User: The target is a DUF2147 domain-containing protein from Sphingomonadales.

Target sequence: MKGKAMLAAFAAAMTMLAPAAYAGGDAGPASGSAWRNPSNSVHIRLTPCGADRMCGTVIWASDKAKADARRGGTDQLIGANLFHEFRRVAPDEYKGRVFVPDINRTFSGQMKVQGDSLIGKGCVLAGLICKQQVWKRIS

Starting binder: ENGLFAQLAQYFMDNVAGGVSLRNYKKKDFVEFLEIMEDFFKKRGDKEKLAITRRLLKKARAM

The predicted pose of the binder on its target:
Amino acid sequence: MKGKAMLAAFAAAMTMLAPAAYAGGDAGPASGSAWRNPSNSVHIRLTPCGADRMCGTVIWASDKAKADARRGGTDQLIGANLFHEFRRVAPDEYKGRVFVPDINRTFSGQMKVQGDSLIGKGCVLAGLICKQQVWKRIS
Amino acid sequence: ENGLFAQLAQYFMDNVAGGVSLRNYKKKDFVEFLEIMEDFFKKRGDKEKLAITRRLLKKARAM
């Protein structure tokens, strides 16, 4: 089982020449929705966090997720912005910063909202290694 | 269990660290990523992966 779908899903996304800025002056249709990560240890809500920005803020987390975050230097996981200041760049696509609580660091990231799936992607080594996580809608 | 960075680190160790040529990476980027990995495994107490990471860091710094 290779991450082929993961790589293919983001191959079109990218990154390269940013498309002309999407002209939306809003956070997009996903605003207000709530999502769980694959292990169901963290729940976020997508909310406006600026004129044309959307953030993914932690609204619930398991005791283990909180402990892992604290071990990595993040003392308050509830209320943290995991998806930070995402700007809409296409109808279903956003670019911004992904905060990783377990290491207390941010990376460039992308987010796609496709029905009941929120696909978050982060890359390192100048884009040579990427991983994505598929969050599921819970409201 | 499977935070984003843990997935990136595991992928790196499974697919890149196991004898892959480093010619496609800039030293700076490689060292920065490995330093984050070192901190991550140190804070989690993963002695095995910490030792692997430190060996890779030594190699990367010598590039």
């Amino acid at each position: 089982m290779k991450g082929k779908a993961m790589l293919a899903a983001f191959a079109a996304a990218m990154t390269m020449l940013a498309p002309a800025a999407y002209a939306g002056g809003d956070a997009g249709p996903a605003s207000g929705s709530a999502w769980r990560n694959p292990s169901n240890s963290v729940h976020i809500r997508l909310t406006p966090c600026g004129a044309d920005r959307m953030c993914g803020t932690v609204i619930w987390a398991s005791d283990k997720a909180k402990a892992d975050a604290r071990r990595g230097g993040t003392d308050q996981l509830i209320g943290a912005n995991l998806f930070h200041e995402f700007r809409r760049v296409a109808p279903d696509e956003y670019k911004g910063r992904v905060f990783v609580p377990d290491i207390n660091r941010t990376f460039s990231g992308q987010m796609k909202v496709q029905g009941d799936s929120l696909i978050g992607k982060g890359c390192v080594l100048a884009g040579l290694i990427c991983k994505q996580q598929v969050w599921k809608r819970i409201s | 269990e499977n935070g984003l960075f843990a997935q990136l680190a595991q992928y790196f160790m499974d697919n890149v660290a196991g004898g892959v040529s480093l010619r496609n990476y800039k030293k700076k980027d490689f060292v920065e990523f490995l330093e984050i990995m070192e901190d991550f495994f140190k804070k989690r107490g993963d002695k095995e992966k910490l030792a692997i990471t430190r060996r890779l860091l030594k190699k990367a710094r010598a590039m």

All structures and binding effects here are computed predictions, not experimental measurements. What does Phe5Ile do in the binder's first helix?

Model: Phe5Ile is predicted to be very harmful. In the starting design, Phe5 rests against the target's Ile103, but with isoleucine the binder cannot be placed reliably. Both side chains are hydrophobic, so the ring's reach or flat shape probably matters. The starting design remains the parent, meaning the best so far, from which variants are made.

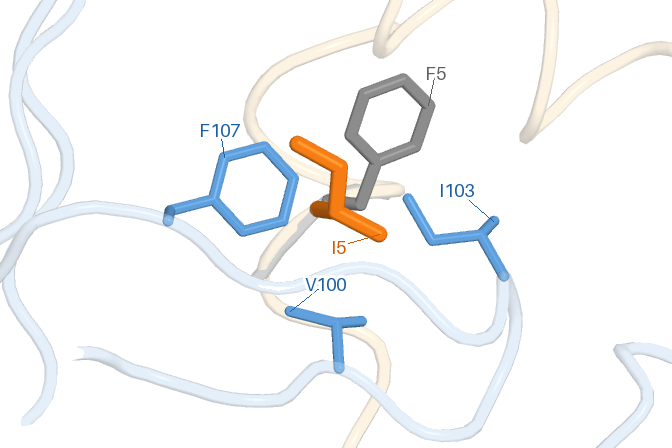
Phe5Ile is shown with the old side chain in gray, the new one in orange, and target residues Val100, Ile103 and Phe107 in blue. Throughout, dashed lines are the polar contacts of just the one model drawn; the discussion ignores those that don't recur across predictions.

User: What about Leu8Glu, one turn along that helix?

Model: Predicted binding is much weaker, and the parent stays. Leu8 nestles among the target's Val124, Ile129, Cys130 and Lys131, whereas the glutamate variant has no dependable bound structure. Burying a carboxylate in this largely nonpolar patch likely costs more than the nearby lysine could repay.

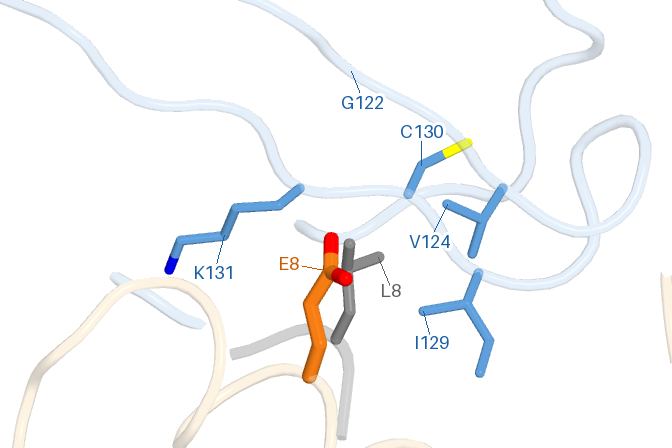
Leu8Glu appears with target residues Gly122, Val124, Ile129, Cys130 and Lys131.

User: How does Leu8Val fare together with Phe40Val in the second helix?

Model: The pair is predicted to be very harmful and is dropped. In the parent, Leu8 covers the patch around the target's Val124, and Phe40 meets the target's Ile103. The variant yields no convincing complex. Valine is shorter than either residue and less suited to helices, so either substitution could be responsible.

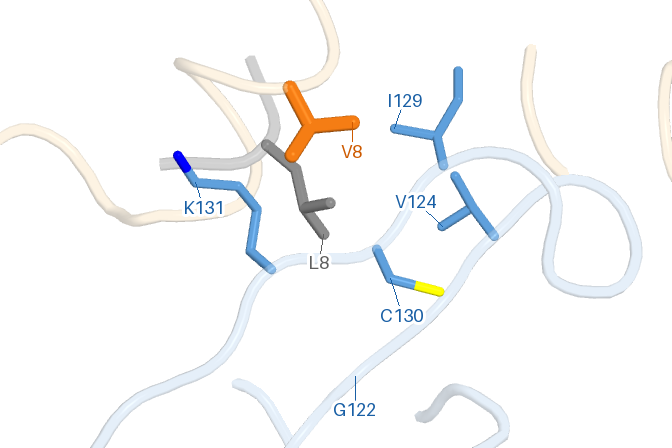
Leu8Val is drawn beside target residues including Val124, Ile129 and Lys131.

User: And Gln7Glu, in the first helix?

Model: It is predicted to be harmless, with no clear gain, so the parent keeps Gln7. Both side chains lie against the target's Lys131. Glutamate could in principle pair with that lysine, but the model shows no salt bridge.

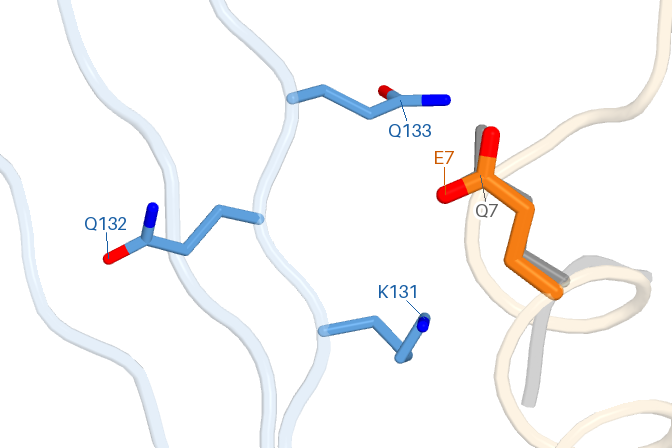
Gln7Glu is shown near the target's Lys131, Gln132 and Gln133.

User: What happens when Leu8Glu comes with Val16Tyr, also in the first helix?

Model: Predicted binding is far weaker, and neither substitution is kept. The parent's Val16 only grazes the target's Ile129, which Leu8 contacts firmly. No trustworthy arrangement emerges for the variant. Leu8Glu behaves this way alone, so the tyrosine offers no rescue, and its own effect is unknown.

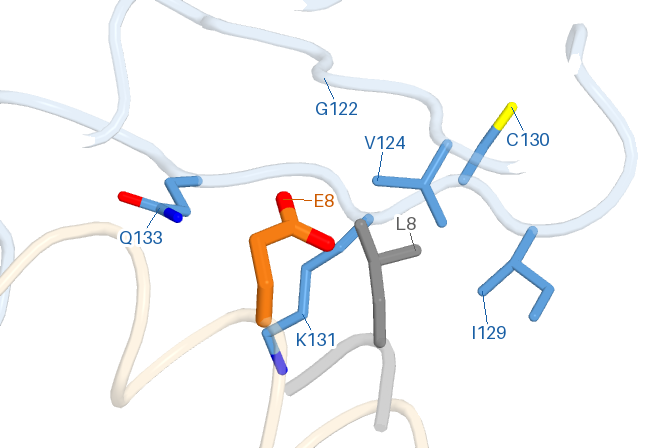
Leu8Glu is pictured with target residues including Val124, Ile129, Lys131 and Gln133.

User: And Leu8Glu with Asp29Trp, in the second helix?

Model: This combination is also predicted to be very harmful, leaving the parent in place. Asp29 sits at the rim, brushing the target's Leu125 and Ala126. The variant's position on the target is again uncertain, which suggests that a large ring at the edge cannot offset a charge in Leu8's place.

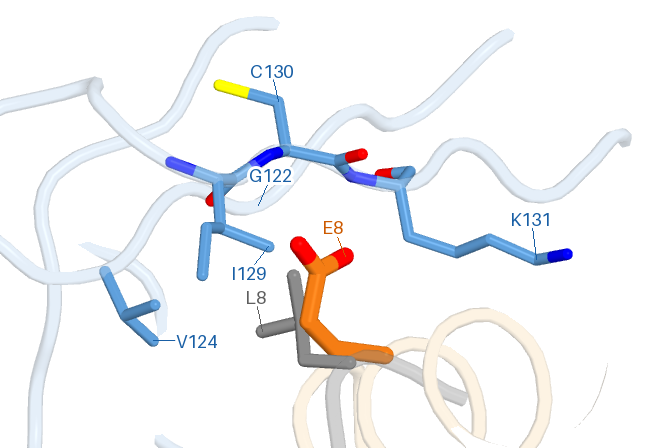
Leu8Glu is seen alongside the target's Gly122, Val124, Ile129, Cys130 and Lys131.

User: What does Tyr11Ala do in the first helix?

Model: Predicted binding is stronger, and this variant becomes the parent. Tyr11 presses on the target's Ile129 and Lys131, which alanine scarcely reaches. The binder's Tyr25 also loses its packing against the target's Leu125. These losses do not explain the gain. Alanine may stabilize the helix or relieve crowding, but that is conjecture.

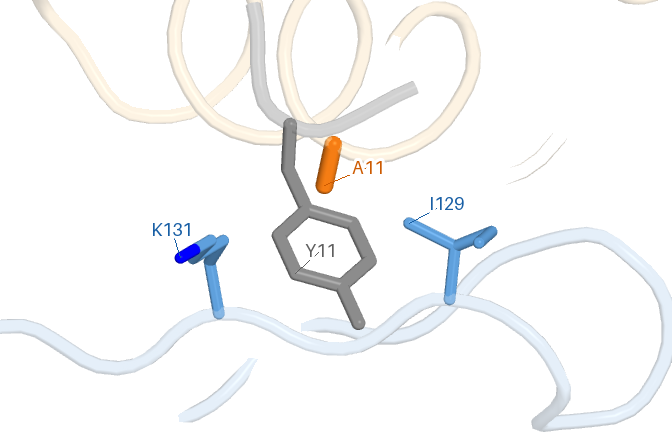
Tyr11Ala is shown with the target's Ile129 and Lys131.

User: What about Gln7Phe, Tyr25Leu in the loop between the helices, and Ile36Met in the second helix?

Model: Together they are predicted to be very harmful and are discarded. Phe7 keeps glutamine's contact with the target's Lys131. Position 25 trades the target's Leu128 for Leu125, while position 36 keeps the target's Arg105 but lets go of Ile103. The binder's Phe30 also stops packing against Leu125. Poorer hydrophobic fit is a plausible cause, though no single substitution can be blamed.

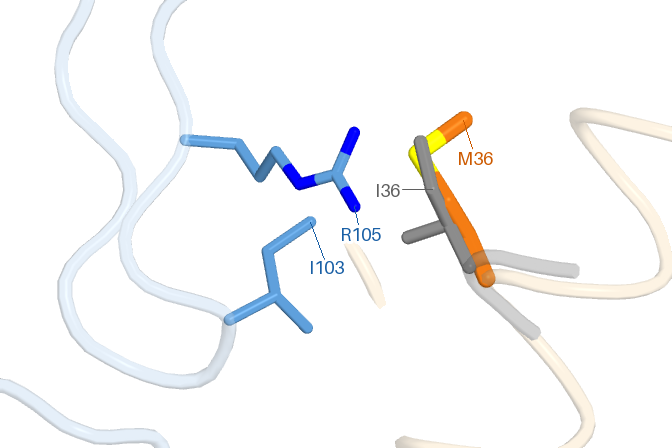
Ile36Met appears beside the target's Ile103 and Arg105.

User: How does Gln7Ile do with Phe33Met, in the second helix?

Model: Predicted binding is weaker, so the parent stands. Ile7 still meets the target's Lys131, and the binder's Ala11 now settles against it too. However, Phe33 spans the target's Val124 and Leu125, whereas methionine holds only Val124. A flexible chain may cover that pair less well than a broad ring, although Gln7Ile could contribute.

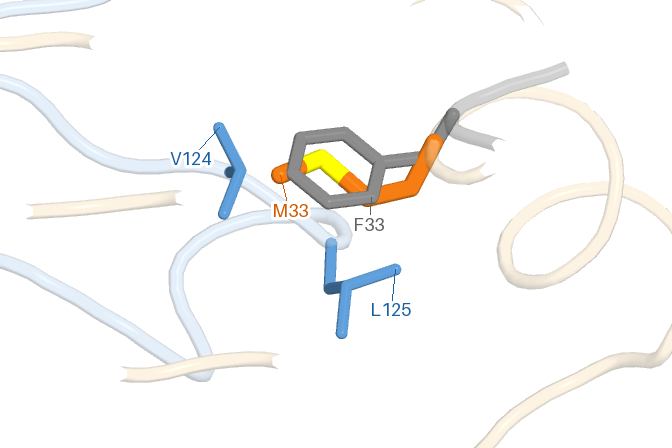
Phe33Met is drawn with the target's Val124 and Leu125.

User: What about Leu4Ser, early in the first helix, with Tyr25Ala?

Model: This variant is predicted to bind much more weakly and is set aside. Leu4 leans on the target's Lys131, while serine merely skims the target's Asp102 and Gln133. Ala25 loses tyrosine's contact with the target's Leu128 and finds no lasting replacement. The binder's Glu1 and Leu8 also lose their packing against the target's Ser39 and Lys131, respectively. Trimming both side chains probably loosens the interface broadly, but their shares cannot be separated.

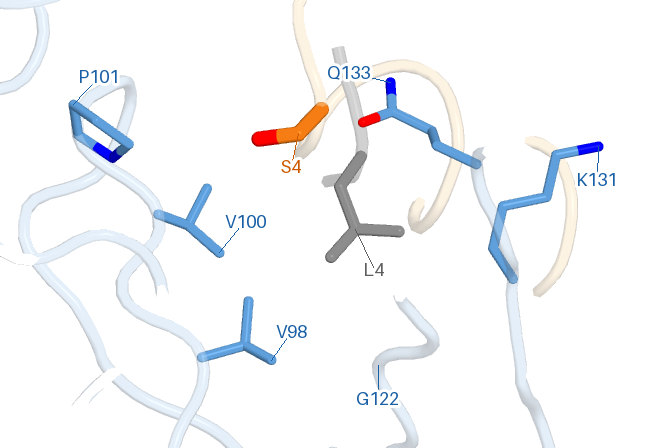
Leu4Ser is shown among target residues including Val100, Pro101, Lys131 and Gln133.

User: And Asn24Thr, in the connecting loop, with Asp29Glu?

Model: The pair is predicted to be helpful, and both join Ala11 in the parent. Asn24 has no stable partner on the target, whereas threonine lightly touches its Leu128. Glu29 brushes the target's Leu125 and Ala126, where aspartate in the preceding parent reaches only Leu125. The binder's Tyr25 regains its packing against Leu125 as Phe30 loses its own. The loop may sit better, though neither substitution can be credited alone.

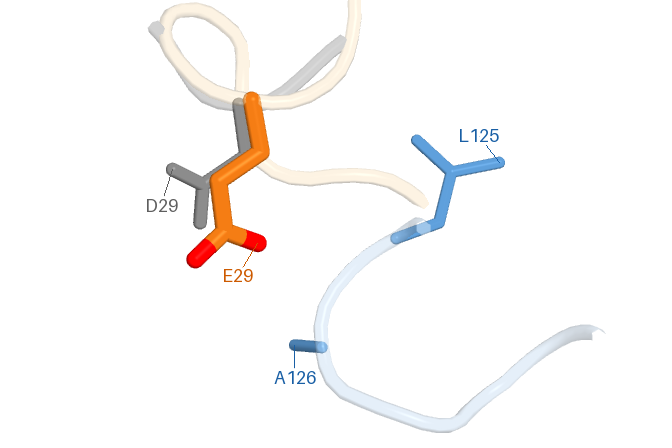
Asp29Glu is pictured near the target's Leu125 and Ala126.

User: What does Glu1Ser do at the binder's N-terminus?

Model: Predicted binding is about the same, and the parent is unchanged. Glu1 lies against the target's Ser39 and forms a hydrogen bond to it, while serine makes only glancing contact. That bond seems to be worth little, perhaps because water competes for it at a mobile chain end.

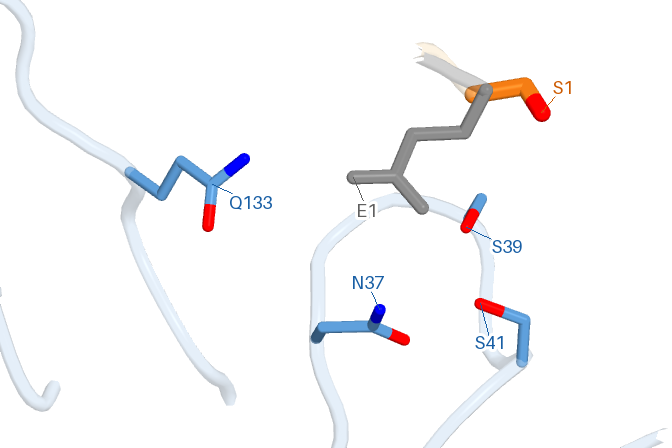
Glu1Ser appears with the target's Asn37, Ser39, Ser41 and Gln133.

User: How about Phe33Pro?

Model: It is predicted to be very harmful, so Phe33 stays. The parent's ring covers the target's Val124 and Leu125, but proline gives no credible bound model. Besides removing the ring, proline lacks the backbone amide hydrogen used in helical bonding and probably distorts the second helix.

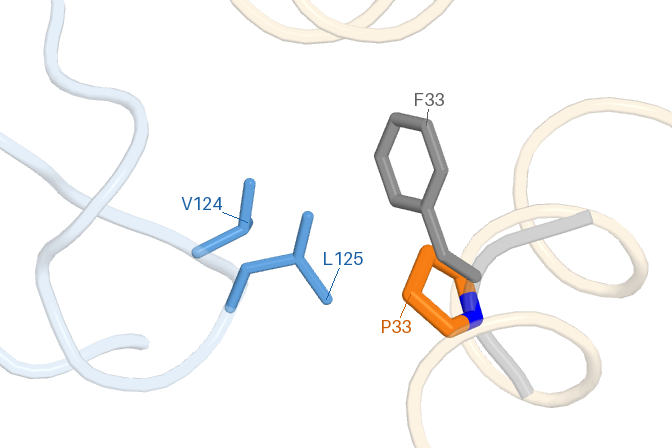
Phe33Pro is shown beside the target's Val124 and Leu125.

User: What if Glu1Ser comes with Asn15Lys in the first helix and Phe30Leu in the second?

Model: Predicted binding is stronger, and all three enter the parent. Position 1 gives up its hydrogen bond to the target's Ser39 for faint contact with Pro101 and Asp102. Lys15 rests on the target's Ile129, which asparagine hardly reaches. Leu30, like phenylalanine, just skims the target's Leu125. Lysine's long hydrocarbon stem may add useful packing. Since Glu1Ser alone is neutral, the other two are likelier contributors, but neither is tested separately.

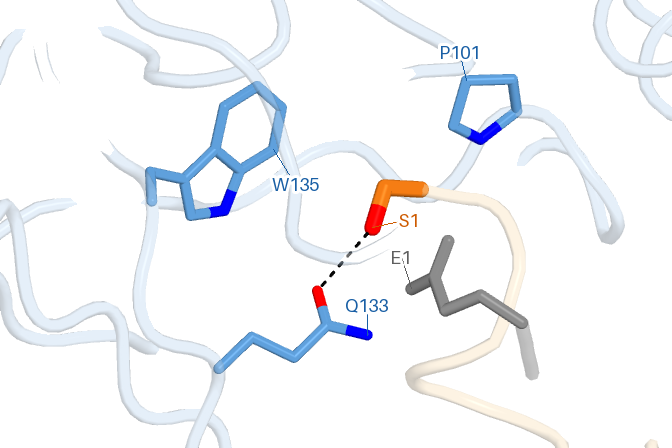
Glu1Ser is drawn with the target's Pro101, Gln133 and Trp135, with the old binder superimposed on the new pose.

User: What is the effect of Tyr25Phe?

Model: It is predicted to be harmless but no real improvement, so Tyr25 remains. Phenylalanine preserves the contacts with the target's Leu125 and Leu128 and adds Ile129. The hydroxyl appears dispensable, and the added contact brings no evident benefit.

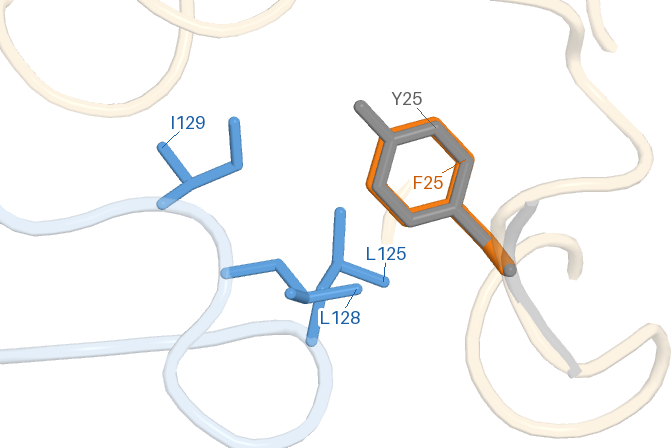
Tyr25Phe is seen with the target's Leu125, Leu128 and Ile129.

User: And Gln7Glu with Tyr25Ile?

Model: Predicted binding is weaker, and the pair is not adopted. Glu7 still meets the target's Lys131, and Ile25 still meets its Leu125 and Leu128, so the contacts offer no explanation. Gln7Glu is neutral in the starting design, which points tentatively to Tyr25Ile. A branched side chain may fit those leucines less well than a flat ring.

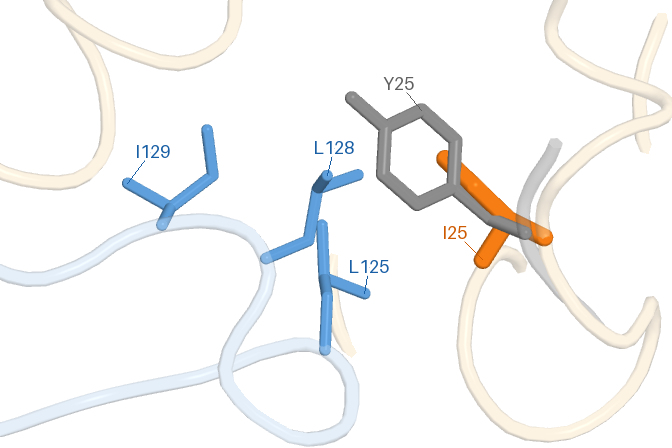
Tyr25Ile is shown next to the target's Leu125, Leu128 and Ile129.

User: Which design is best overall?

Model: It is the parent carrying Glu1Ser, Tyr11Ala, Asn15Lys, Asn24Thr, Asp29Glu and Phe30Leu. Its predicted binding is much stronger than the starting design's, and its interface is modelled with confidence.

Its sequence is: SNGLFAQLAQAFMDKVAGGVSLRTYKKKELVEFLEIMEDFFKKRGDKEKLAITRRLLKKARAM

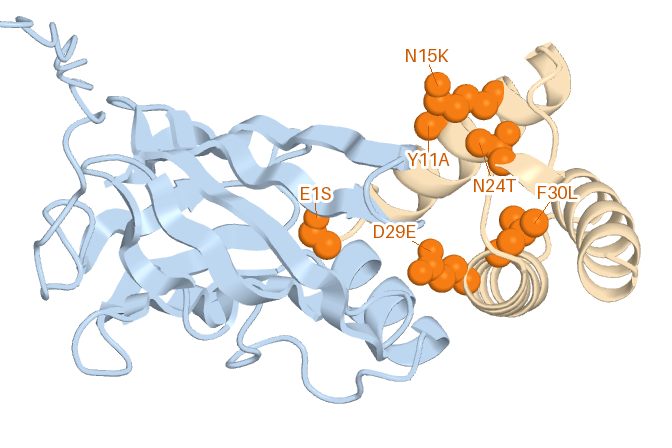
The whole complex shows the target in pale blue and the binder in pale orange, with side chains that differ from the start as orange spheres.

User: What does this target want from a binder?

Model: The predictions favor hydrophobic coverage of two areas. Along the target's stretch from Val124 to Lys131, the binder supplies Leu4, Leu8, Phe12, Tyr25 and Phe33. Around the target's Ile103, it supplies Phe5, Ile36 and Phe40. Single substitutions support keeping Phe5, Leu8 and Phe33, and allow either tyrosine or phenylalanine at 25. Evidence for Leu4, Ile36 and Phe40 comes from combined substitutions, and for Phe12 from contacts alone.

In the best model, the binder's Lys43 also lies against the target's Arg71. The binder's Arg44 forms salt bridges with the target's Asp68 and Asp102, despite sitting near its positive Lys64 and Arg71. Neither binder position is varied.

Elsewhere on the binder, the predictions favor a small alanine at 11, Thr24 with Glu29, and Lys15 with Leu30 and Ser1, while position 7 accepts glutamine or glutamate. They disfavor a negative charge at 8, proline at 33, and trading the rings at 5, 25, 33 or 40 for smaller nonaromatic side chains.